# Side-chain requirements of a minibinder against an archaeal VapC toxin

The site considered here poses a problem of mixed chemistry: nonpolar side chains lie among glutamates and exposed backbone groups, so a binder must cover the former without leaving the latter buried and unpaired. The target is an archaeal VapC family toxin from a type II toxin-antitoxin system, and the binder is a helical protein of 77 residues. All structures and effects on binding are computed, not measured in experiments.

Target sequence: MTMLFDASAIINLCSRGEVEKLEGYTSTLAIYEIGNAIWKQAYQRRKISIEEGIIALDVLYEILENLKKLEVGDPREVLKIAVDEGLTFYDASYLHLAVKNNLTFVTDDDKLYRTAEKYIRVLKSKEL

Starting binder sequence: DDEELSEEEKKIIRKAEKLLKEIKKKAKNADDAGNRFKIPFYHNKIQLSYRKLSKKAKRKLRKLLEEAREYVDKLEQ

Folding the sequences together gives this model.
């Protein structure tokens, strides 16, 4: 079973110490979303120092190097999905990639999960 | 004998032992958000080194990794 992970699934698997389950694909967008998530922990929530955030980023970057990164597909199809389904362009980009490449989609975002079920096989990270 | 560890493999195992000690230290105050954040990431560092090792080195690292996993699992309780 070949899988595509969005940033939510990657972050949650890492937060549970389950990085061995991350095999397959993600989007080239993932590093930016993950970097922003770490920034939120360090800046907005003040839960970690910048030094601790760099430790986490180094781990996540190594994980991302072990995944195949797919570039954003057809932006017109992404926009259509986003508008039709009420998704952000970023979320629609992940769904588009999973559908276009016939990959099982792994996401922990509830709205994106429910939307993706209409198109392809979708799993939560805890189901792996 | 393919059971002897290379110097590089010995170094990796020593780093994993140090990471496990850090996990144990941080687990003494696992209610701290920073410690809760770091414990799974230190476990991840051990896990990522596992794939590169010989069979003998993997057996040694597996014991460390299993112990580290116990601390990560406790965070969900």
């Amino acid at each position: 079973m070949t899988m595509l992970f969005d940033a939510s699934a990657i972050i949650n698997l890492c937060s549970r110490g389950e990085v061995e389950k991350l095999e397959g694909y993600t989007s080239t967008l993932a590093i930016y979303e993950i970097g922003n998530a770490i920034w939120k922990q360090a800046y907005q929530r003040r839960k970690i120092s910048i030094e601790e955030g760099i430790i986490a980023l180094d781990v996540l970057y190594e994980i991302l190097e072990n995944l195949k990164k797919l570039e954003v597909g057809d932006p017109r199809e992404v926009l259509k999905i986003a508008v039709d389904e009420g998704l952000t362009f970023y979320d629609a980009s992940y769904l588009h990639l999973a559908v276009k490449n016939n990959l099982t989609f792994v996401t922990d975002d509830d709205k994106l999960y429910r939307t993706a079920e209409k198109y392809i096989r979708v799993l939560k990270s805890k189901e792996l | 004998d393919d059971e002897e560890l290379s110097e590089e493999e010995k170094k990796i195992i020593r780093k994993a032992e140090k990471l496990l000690k850090e996990i144990k230290k941080k687990a003494k105050n696992a209610d701290d958000a920073g410690n809760r954040f770091k414990i799974p990431f230190y476990h991840n560092k051990i896990q990522l080194s596992y794939r590169k090792l010989s069979k003998k080195a993997k057996r040694k690292l597996r014991k460390l990794l299993e112990e580290a996993r116990e601390y990560v699992d406790k965070l969900e309780q």

In the starting model, binder helix 2 lies across the target's helices and a loop containing Gly17, which binder helix 3 also reaches. All mutations are in the binder. Each variant is built from and compared with the reference, the best design up to that point.

## The central face of helix 2

The first variant combines Y42W, L48I and K52R. Leu48 rests against target Val19, Glu62 and Ile63, while Tyr42 and Lys52 only graze target Ile55 and Glu62, respectively. Computed binding goes down sharply, and the starting design remains the reference. The variant cannot be placed reliably on the target, so its contacts offer no explanation.

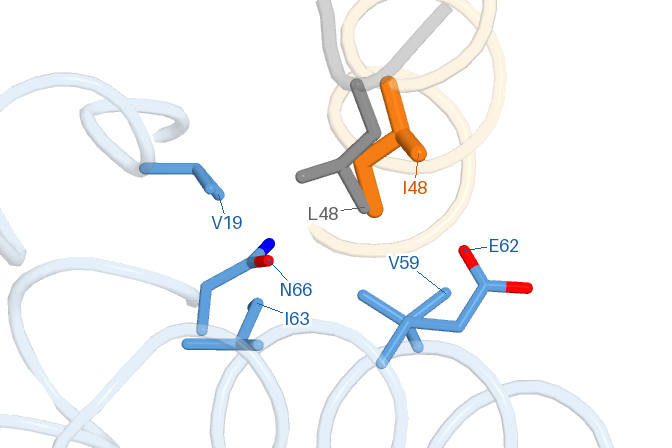
L48I is shown with the old side chain in gray, the new one in orange, and target residues including Val19, Glu62 and Ile63 in blue. Throughout, dashed lines are the polar contacts of just the one model drawn; only those that persist from model to model count as bonds in the text.

F41L, V72F and E76F span two helices. Phe41 contacts target Cys14, Ala56, Val59 and Leu60; on helix 3, Val72 and Glu76 brush target Arg16, and Val72 also Gly17. The variant comes out far behind in the prediction and is discarded. No dependable binding mode emerges; a shorter side chain at 41 or crowding by the new rings could be responsible.

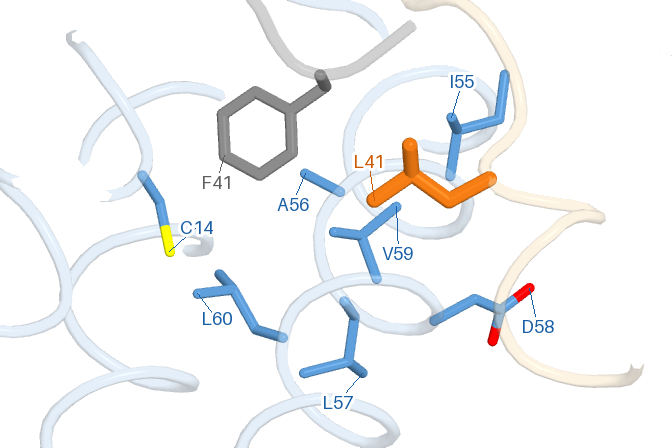
F41L, with the variant superimposed on the earlier design's pose, near target Cys14, Ala56, Val59 and Leu60.

A33P, G34S and F41M change the same phenylalanine along with Ala33, which touches target Lys47, and Gly34, which skims Lys47 and Ile48. This variant outperforms the reference in silico and replaces it. Met41 lies against target Cys14, Ile55, Ala56 and Val59, Ser34 lightly touches target Glu52, and Pro33 has no lasting contact. Flexible methionine may fit this nonpolar patch well, although its contribution is not isolated.

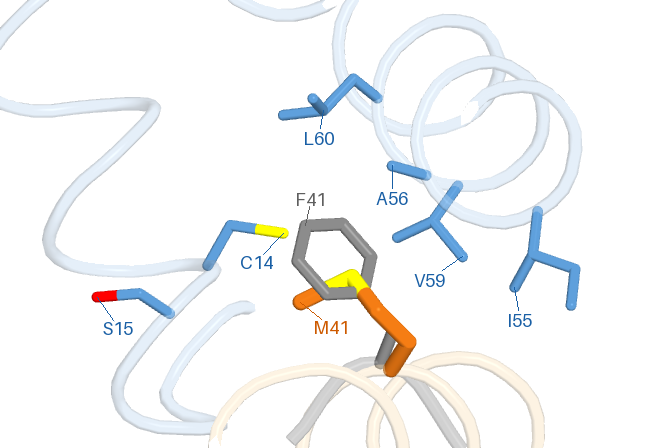
F41M among target Cys14, Ile55, Ala56 and Val59.

L48A shortens the leucine that meets target Val19, Glu62 and Ile63. The variant is predicted to bind more weakly, so Leu48 stays. Alanine reaches only Glu62, and binder Asn44 loses contact with target Val59. A methyl group is probably too small to cover the nonpolar surface here.

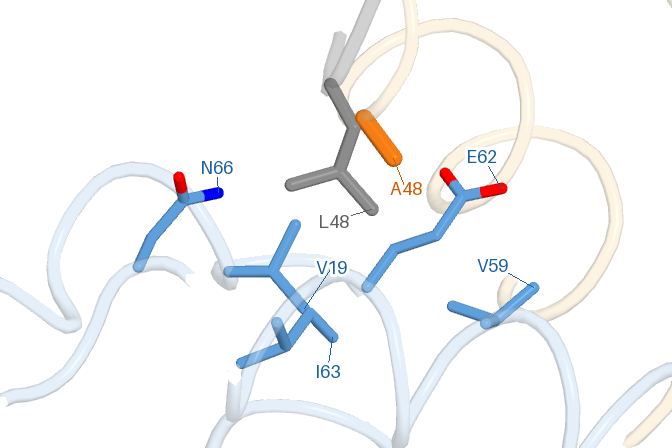
L48A opposite target Val19, Glu62 and Ile63.

## The flanks of helix 2

H43K replaces a histidine that hydrogen-bonds to the backbone of target Gly17. Computed binding goes up, and Lys43 is carried forward. Lysine keeps that bond, lies against Gly17 and forms a salt bridge with target Glu20, while binder Asn44 also gains contact with Gly17. The likely benefit is a long, positive side chain that reaches the carboxylate without giving up the backbone interaction.

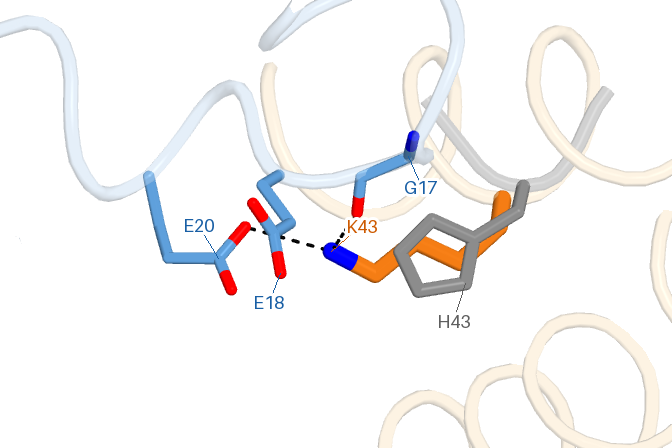
H43K beside target Gly17, Glu18 and Glu20.

The next variant carries F37E, K38R and V72Y. Phe37 covers target Glu52, Ile55 and Ala56, whereas Lys38 and Val72 make marginal contact with target Glu52 and Arg16, respectively. It underperforms severely in silico and is dropped. No reliable complex is obtained. Replacing an aromatic ring with a negative charge beside Glu52 is a plausible cause, but the other mutations may contribute.

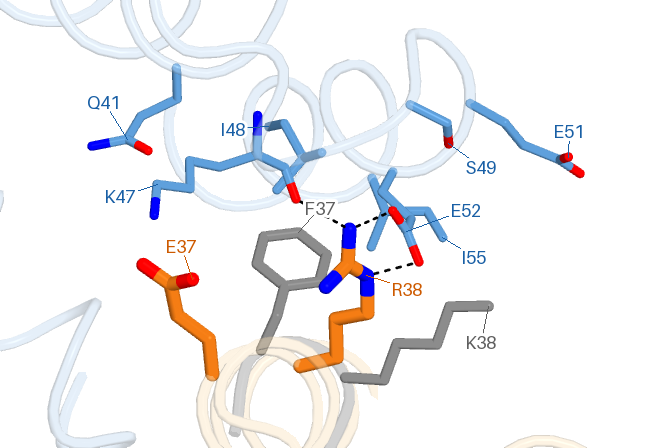
F37E and K38R near target Ile48, Glu51, Glu52 and Ile55.

F37Y, K43R and R51I alter that same ring, the lysine engaging target Gly17 and Glu20, and an arginine that grazes target Val19, Glu20, Leu22, Glu23 and Asn66. The prediction puts this variant far behind, and the reference stands. Tyr37 contacts target Ile48, Glu52 and Ala56, and Ile51 has no persistent partner. Arg43 retains the hydrogen bond and salt bridge but no longer nestles against Gly17. Binder Arg69 loses its salt bridge to Glu20, although binder Ser34 and Lys38 gain contacts. These mixed changes do not clearly explain so large a loss.

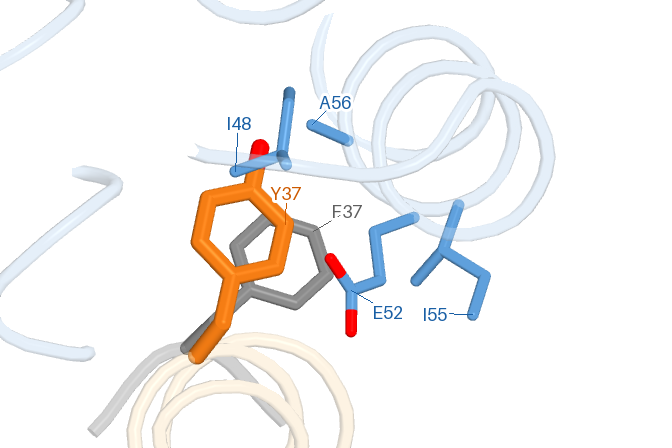
F37Y against target Ile48, Glu52, Ile55 and Ala56.

## Surfaces outside the contact area

E67R reverses a charge on helix 3, where Glu67 has no regular contact with the target. The variant is predicted to bind more tightly and becomes the reference. Arg67 makes no stable contact either, but binder Ser34 gains a hydrogen bond to target Glu52, and binder Phe37 and Lys38 settle against target Ile48 and Ile55, respectively. The effect is presumably indirect, perhaps a small shift in seating or a net charge better suited to the site's glutamates.

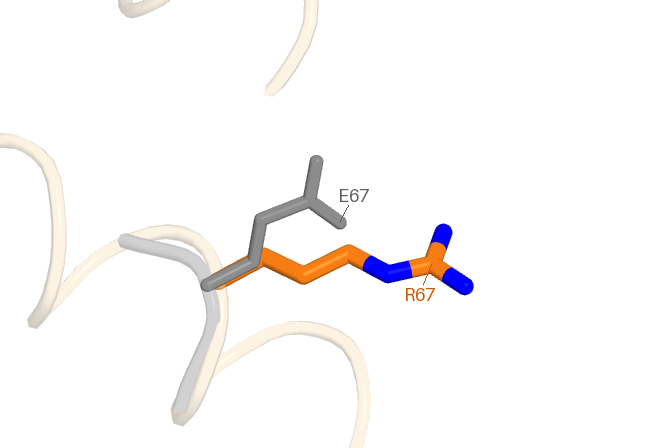
E67R, with no target residue close enough to draw.

K10E makes the opposite reversal at a helix 1 lysine that does not engage the target. Computed binding is essentially unchanged, and Lys10 is retained. Glu10 also stays out of the interface, though binder Arg51 gains contact with target Asn66. Net charge alone thus seems a poor guide.

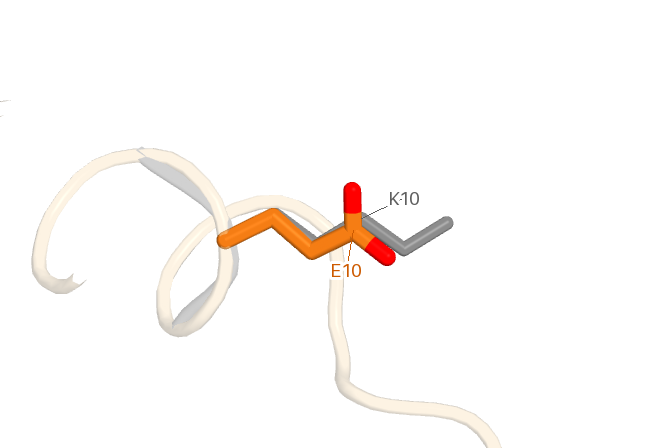
K10E, with no target residue within drawing range.

## Positions facing target Val19 and the adjoining backbone

L48R puts a charged side chain in place of the leucine lying on target Val19, Glu62 and Ile63. Predicted binding is much weaker, and the mutation is rejected. Arg48 keeps only the Glu62 contact, and new hydrogen bonds from binder Arg69 to the backbone of target Arg16 and Gly17 do not compensate. Together with L48A, this suggests that covering Val19 and Ile63 matters more than offering Glu62 a positive charge.

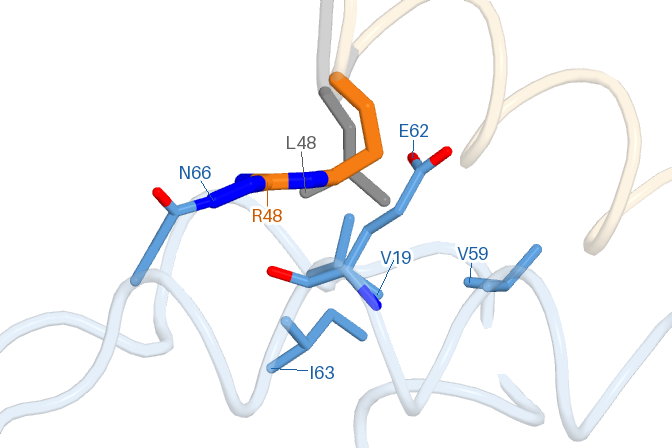
L48R opposite target Val19, Glu62 and Ile63.

P40G removes a proline in light contact with the target from Cys14 to Gly17. The variant underperforms by a wide margin in silico, so Pro40 remains. Gly40 holds no steady contact, and binder Lys38 parts from target Ile55. Proline may fix the local backbone shape in a way that flexible glycine cannot.

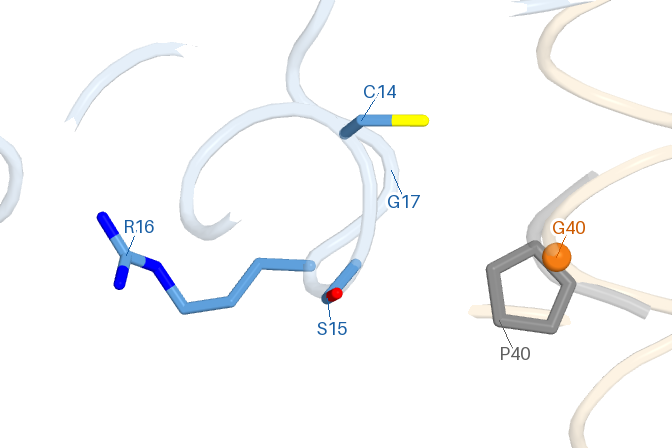
P40G beside target Cys14, Ser15, Arg16 and Gly17.

## The periphery and the polar contacts

N29D changes a loop asparagine that has no lasting target partner. The variant comes out about level in the prediction and is not adopted. Asp29 likewise makes no contact, and a new hydrogen bond from binder Arg69 to the target Gly17 backbone brings no evident advantage.

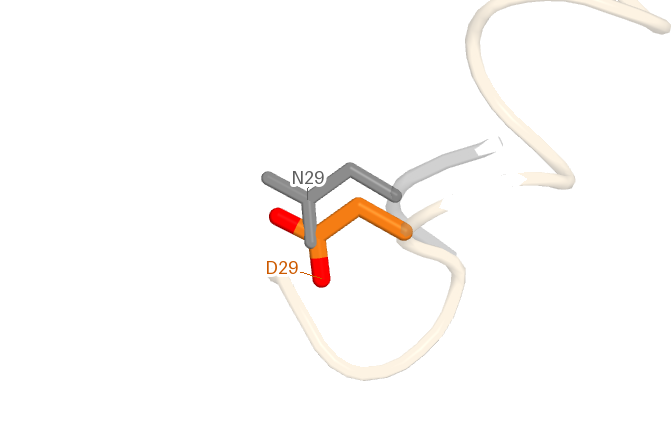
N29D, with no target residue near enough to show.

K56R exchanges basic residues on helix 3, where Lys56 lies outside the interface. Computed binding holds steady, and the reference is kept. Arg56 also stays clear of the target, as might be expected of a conservative swap. Binder Arg69 gains hydrogen bonds to the backbone of target Arg16 and Gly17, again without apparent benefit.

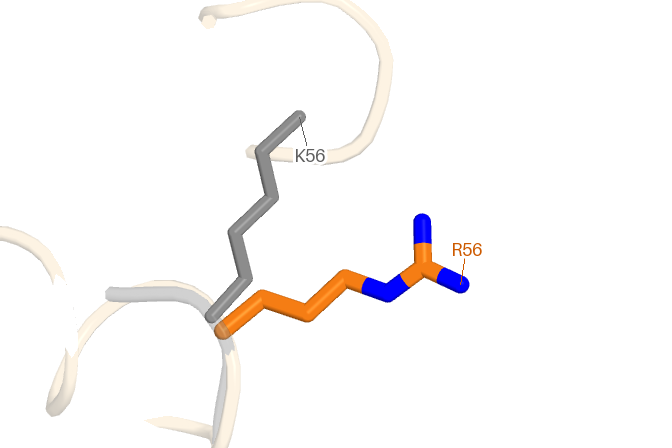
K56R, with no target residue close enough to appear.

K38S, N44H and K45E all fall on helix 2. Lys38 leans on target Ile55 and Lys45 on target Val59, while Asn44 hydrogen-bonds to the backbone of target Cys14 and contacts Gly17, Val19 and Val59. Computed binding goes down steeply, and none of the mutations is kept. The model finds no convincing bound arrangement. Histidine may not fit the asparagine's niche, and the loss of positive charge may be costly near the target's glutamates.

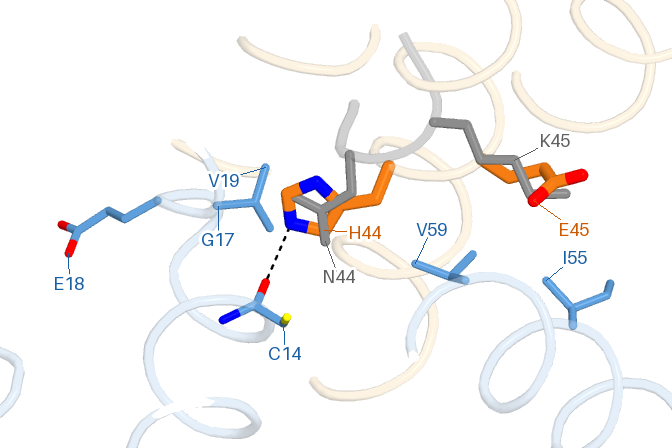
N44H and K45E near target Cys14, Gly17, Val19 and Val59.

N29D is then combined with R51N and L64T. Of the original residues, only Arg51 reaches the target, brushing its Glu23 and Asn66. The variant comes out ahead in the prediction, and all three mutations enter the reference. None of the new side chains makes a stable target contact, so contacts leave the gain unexplained. Because N29D alone is neutral, the benefit probably involves R51N, L64T or the combination.

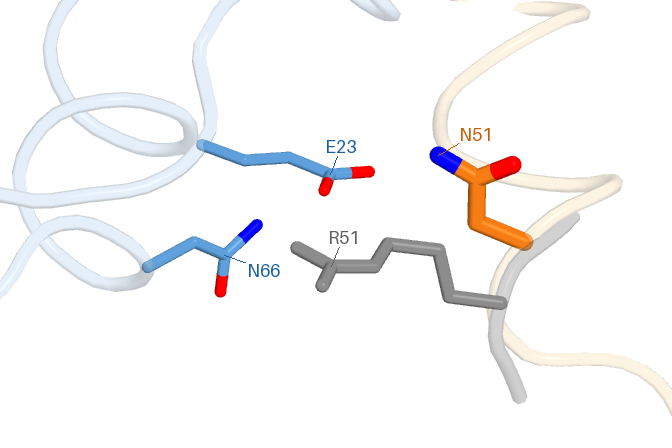
R51N near target Glu23 and Asn66.

K43L, K52R and E76H each change a charged residue. Lys43 engages target Gly17 and Glu20, Lys52 forms a salt bridge with target Glu62, and Glu76 sits near the like charge of target Glu18. This variant is predicted to bind more weakly and is set aside. Arg52 preserves its salt bridge and His76 rests on target Arg16, but Leu43 touches Gly17 with neither the hydrogen bond nor the salt bridge. That loss is the likeliest cause, consistent with H43K.

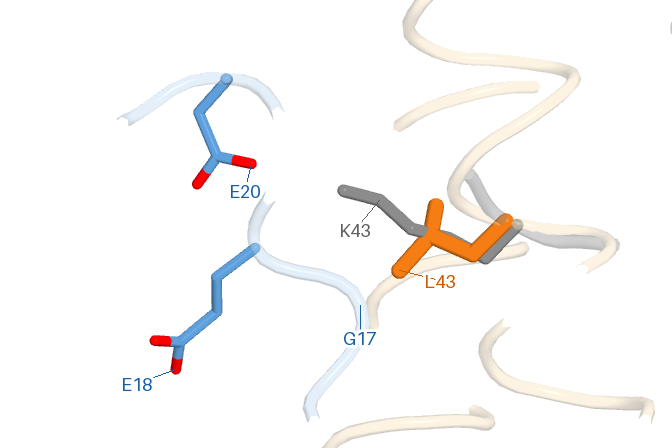
K43L beside target Gly17, Glu18 and Glu20.

L65R replaces a helix 3 leucine that makes no sustained contact with the target. The variant performs about the same in silico, and Leu65 stays. Arg65 has no target partner either. Binder Met41 gains contact with target Val59, and binder Asn44 a hydrogen bond to the target Val19 backbone, apparently to little effect.

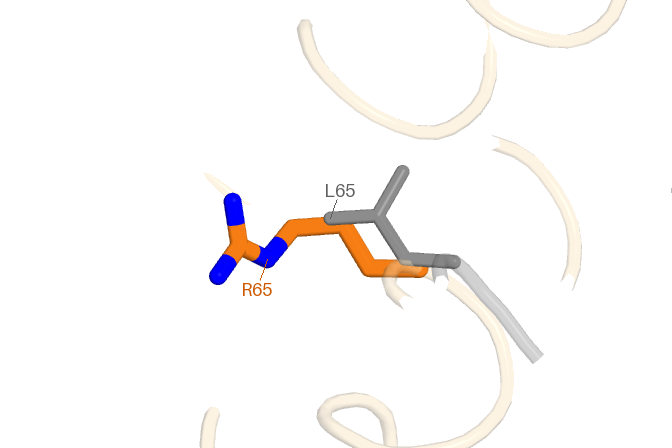
L65R, with no target residue near enough to draw.

## The complete interface

The best design carries N29D, A33P, G34S, F41M, H43K, R51N, L64T and E67R. It comes out far ahead of the starting design in the prediction, and its interface is modelled with confidence.

Final binder sequence: DDEELSEEEKKIIRKAEKLLKEIKKKAKDADDPSNRFKIPMYKNKIQLSYNKLSKKAKRKLRKTLERAREYVDKLEQ

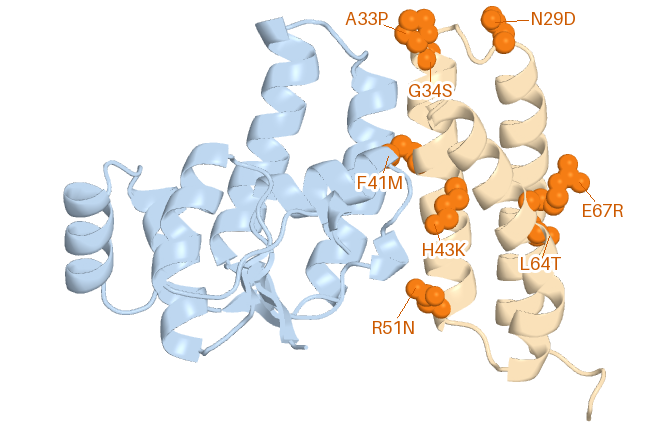
The whole final complex, with the target in pale blue, the binder in pale orange and side chains that differ from the start as orange spheres.

The predictions favor a nonpolar stripe along binder helix 2: Phe37 on target Ile48, Glu52 and Ala56, Met41 on target Cys14, Ile55 and Ala56, and Leu48 on target Val19 and Ile63. The evidence is firmest for Leu48, because positions 37 and 41 change only alongside other mutations. Proline is strongly preferred to glycine at position 40 despite its slight contact.

Around this stripe, the favored design pairs polar side chains with the target's backbone and carboxylates. Binder Lys43, the best supported, engages both Gly17 and Glu20, as does binder Arg69, and binder Asn44 bonds to the Cys14 backbone. Binder Ser34, Lys38 and Lys52 meet target Glu52, Glu51 and Glu62, respectively, while arginine at binder position 67 appears to help indirectly.

The predictions argue against a small or charged residue at binder position 48 and against glycine at 40. More tentatively, they disfavor acidic residues at 37 or 45, a bulkier residue at 44, and a nonpolar one at 43.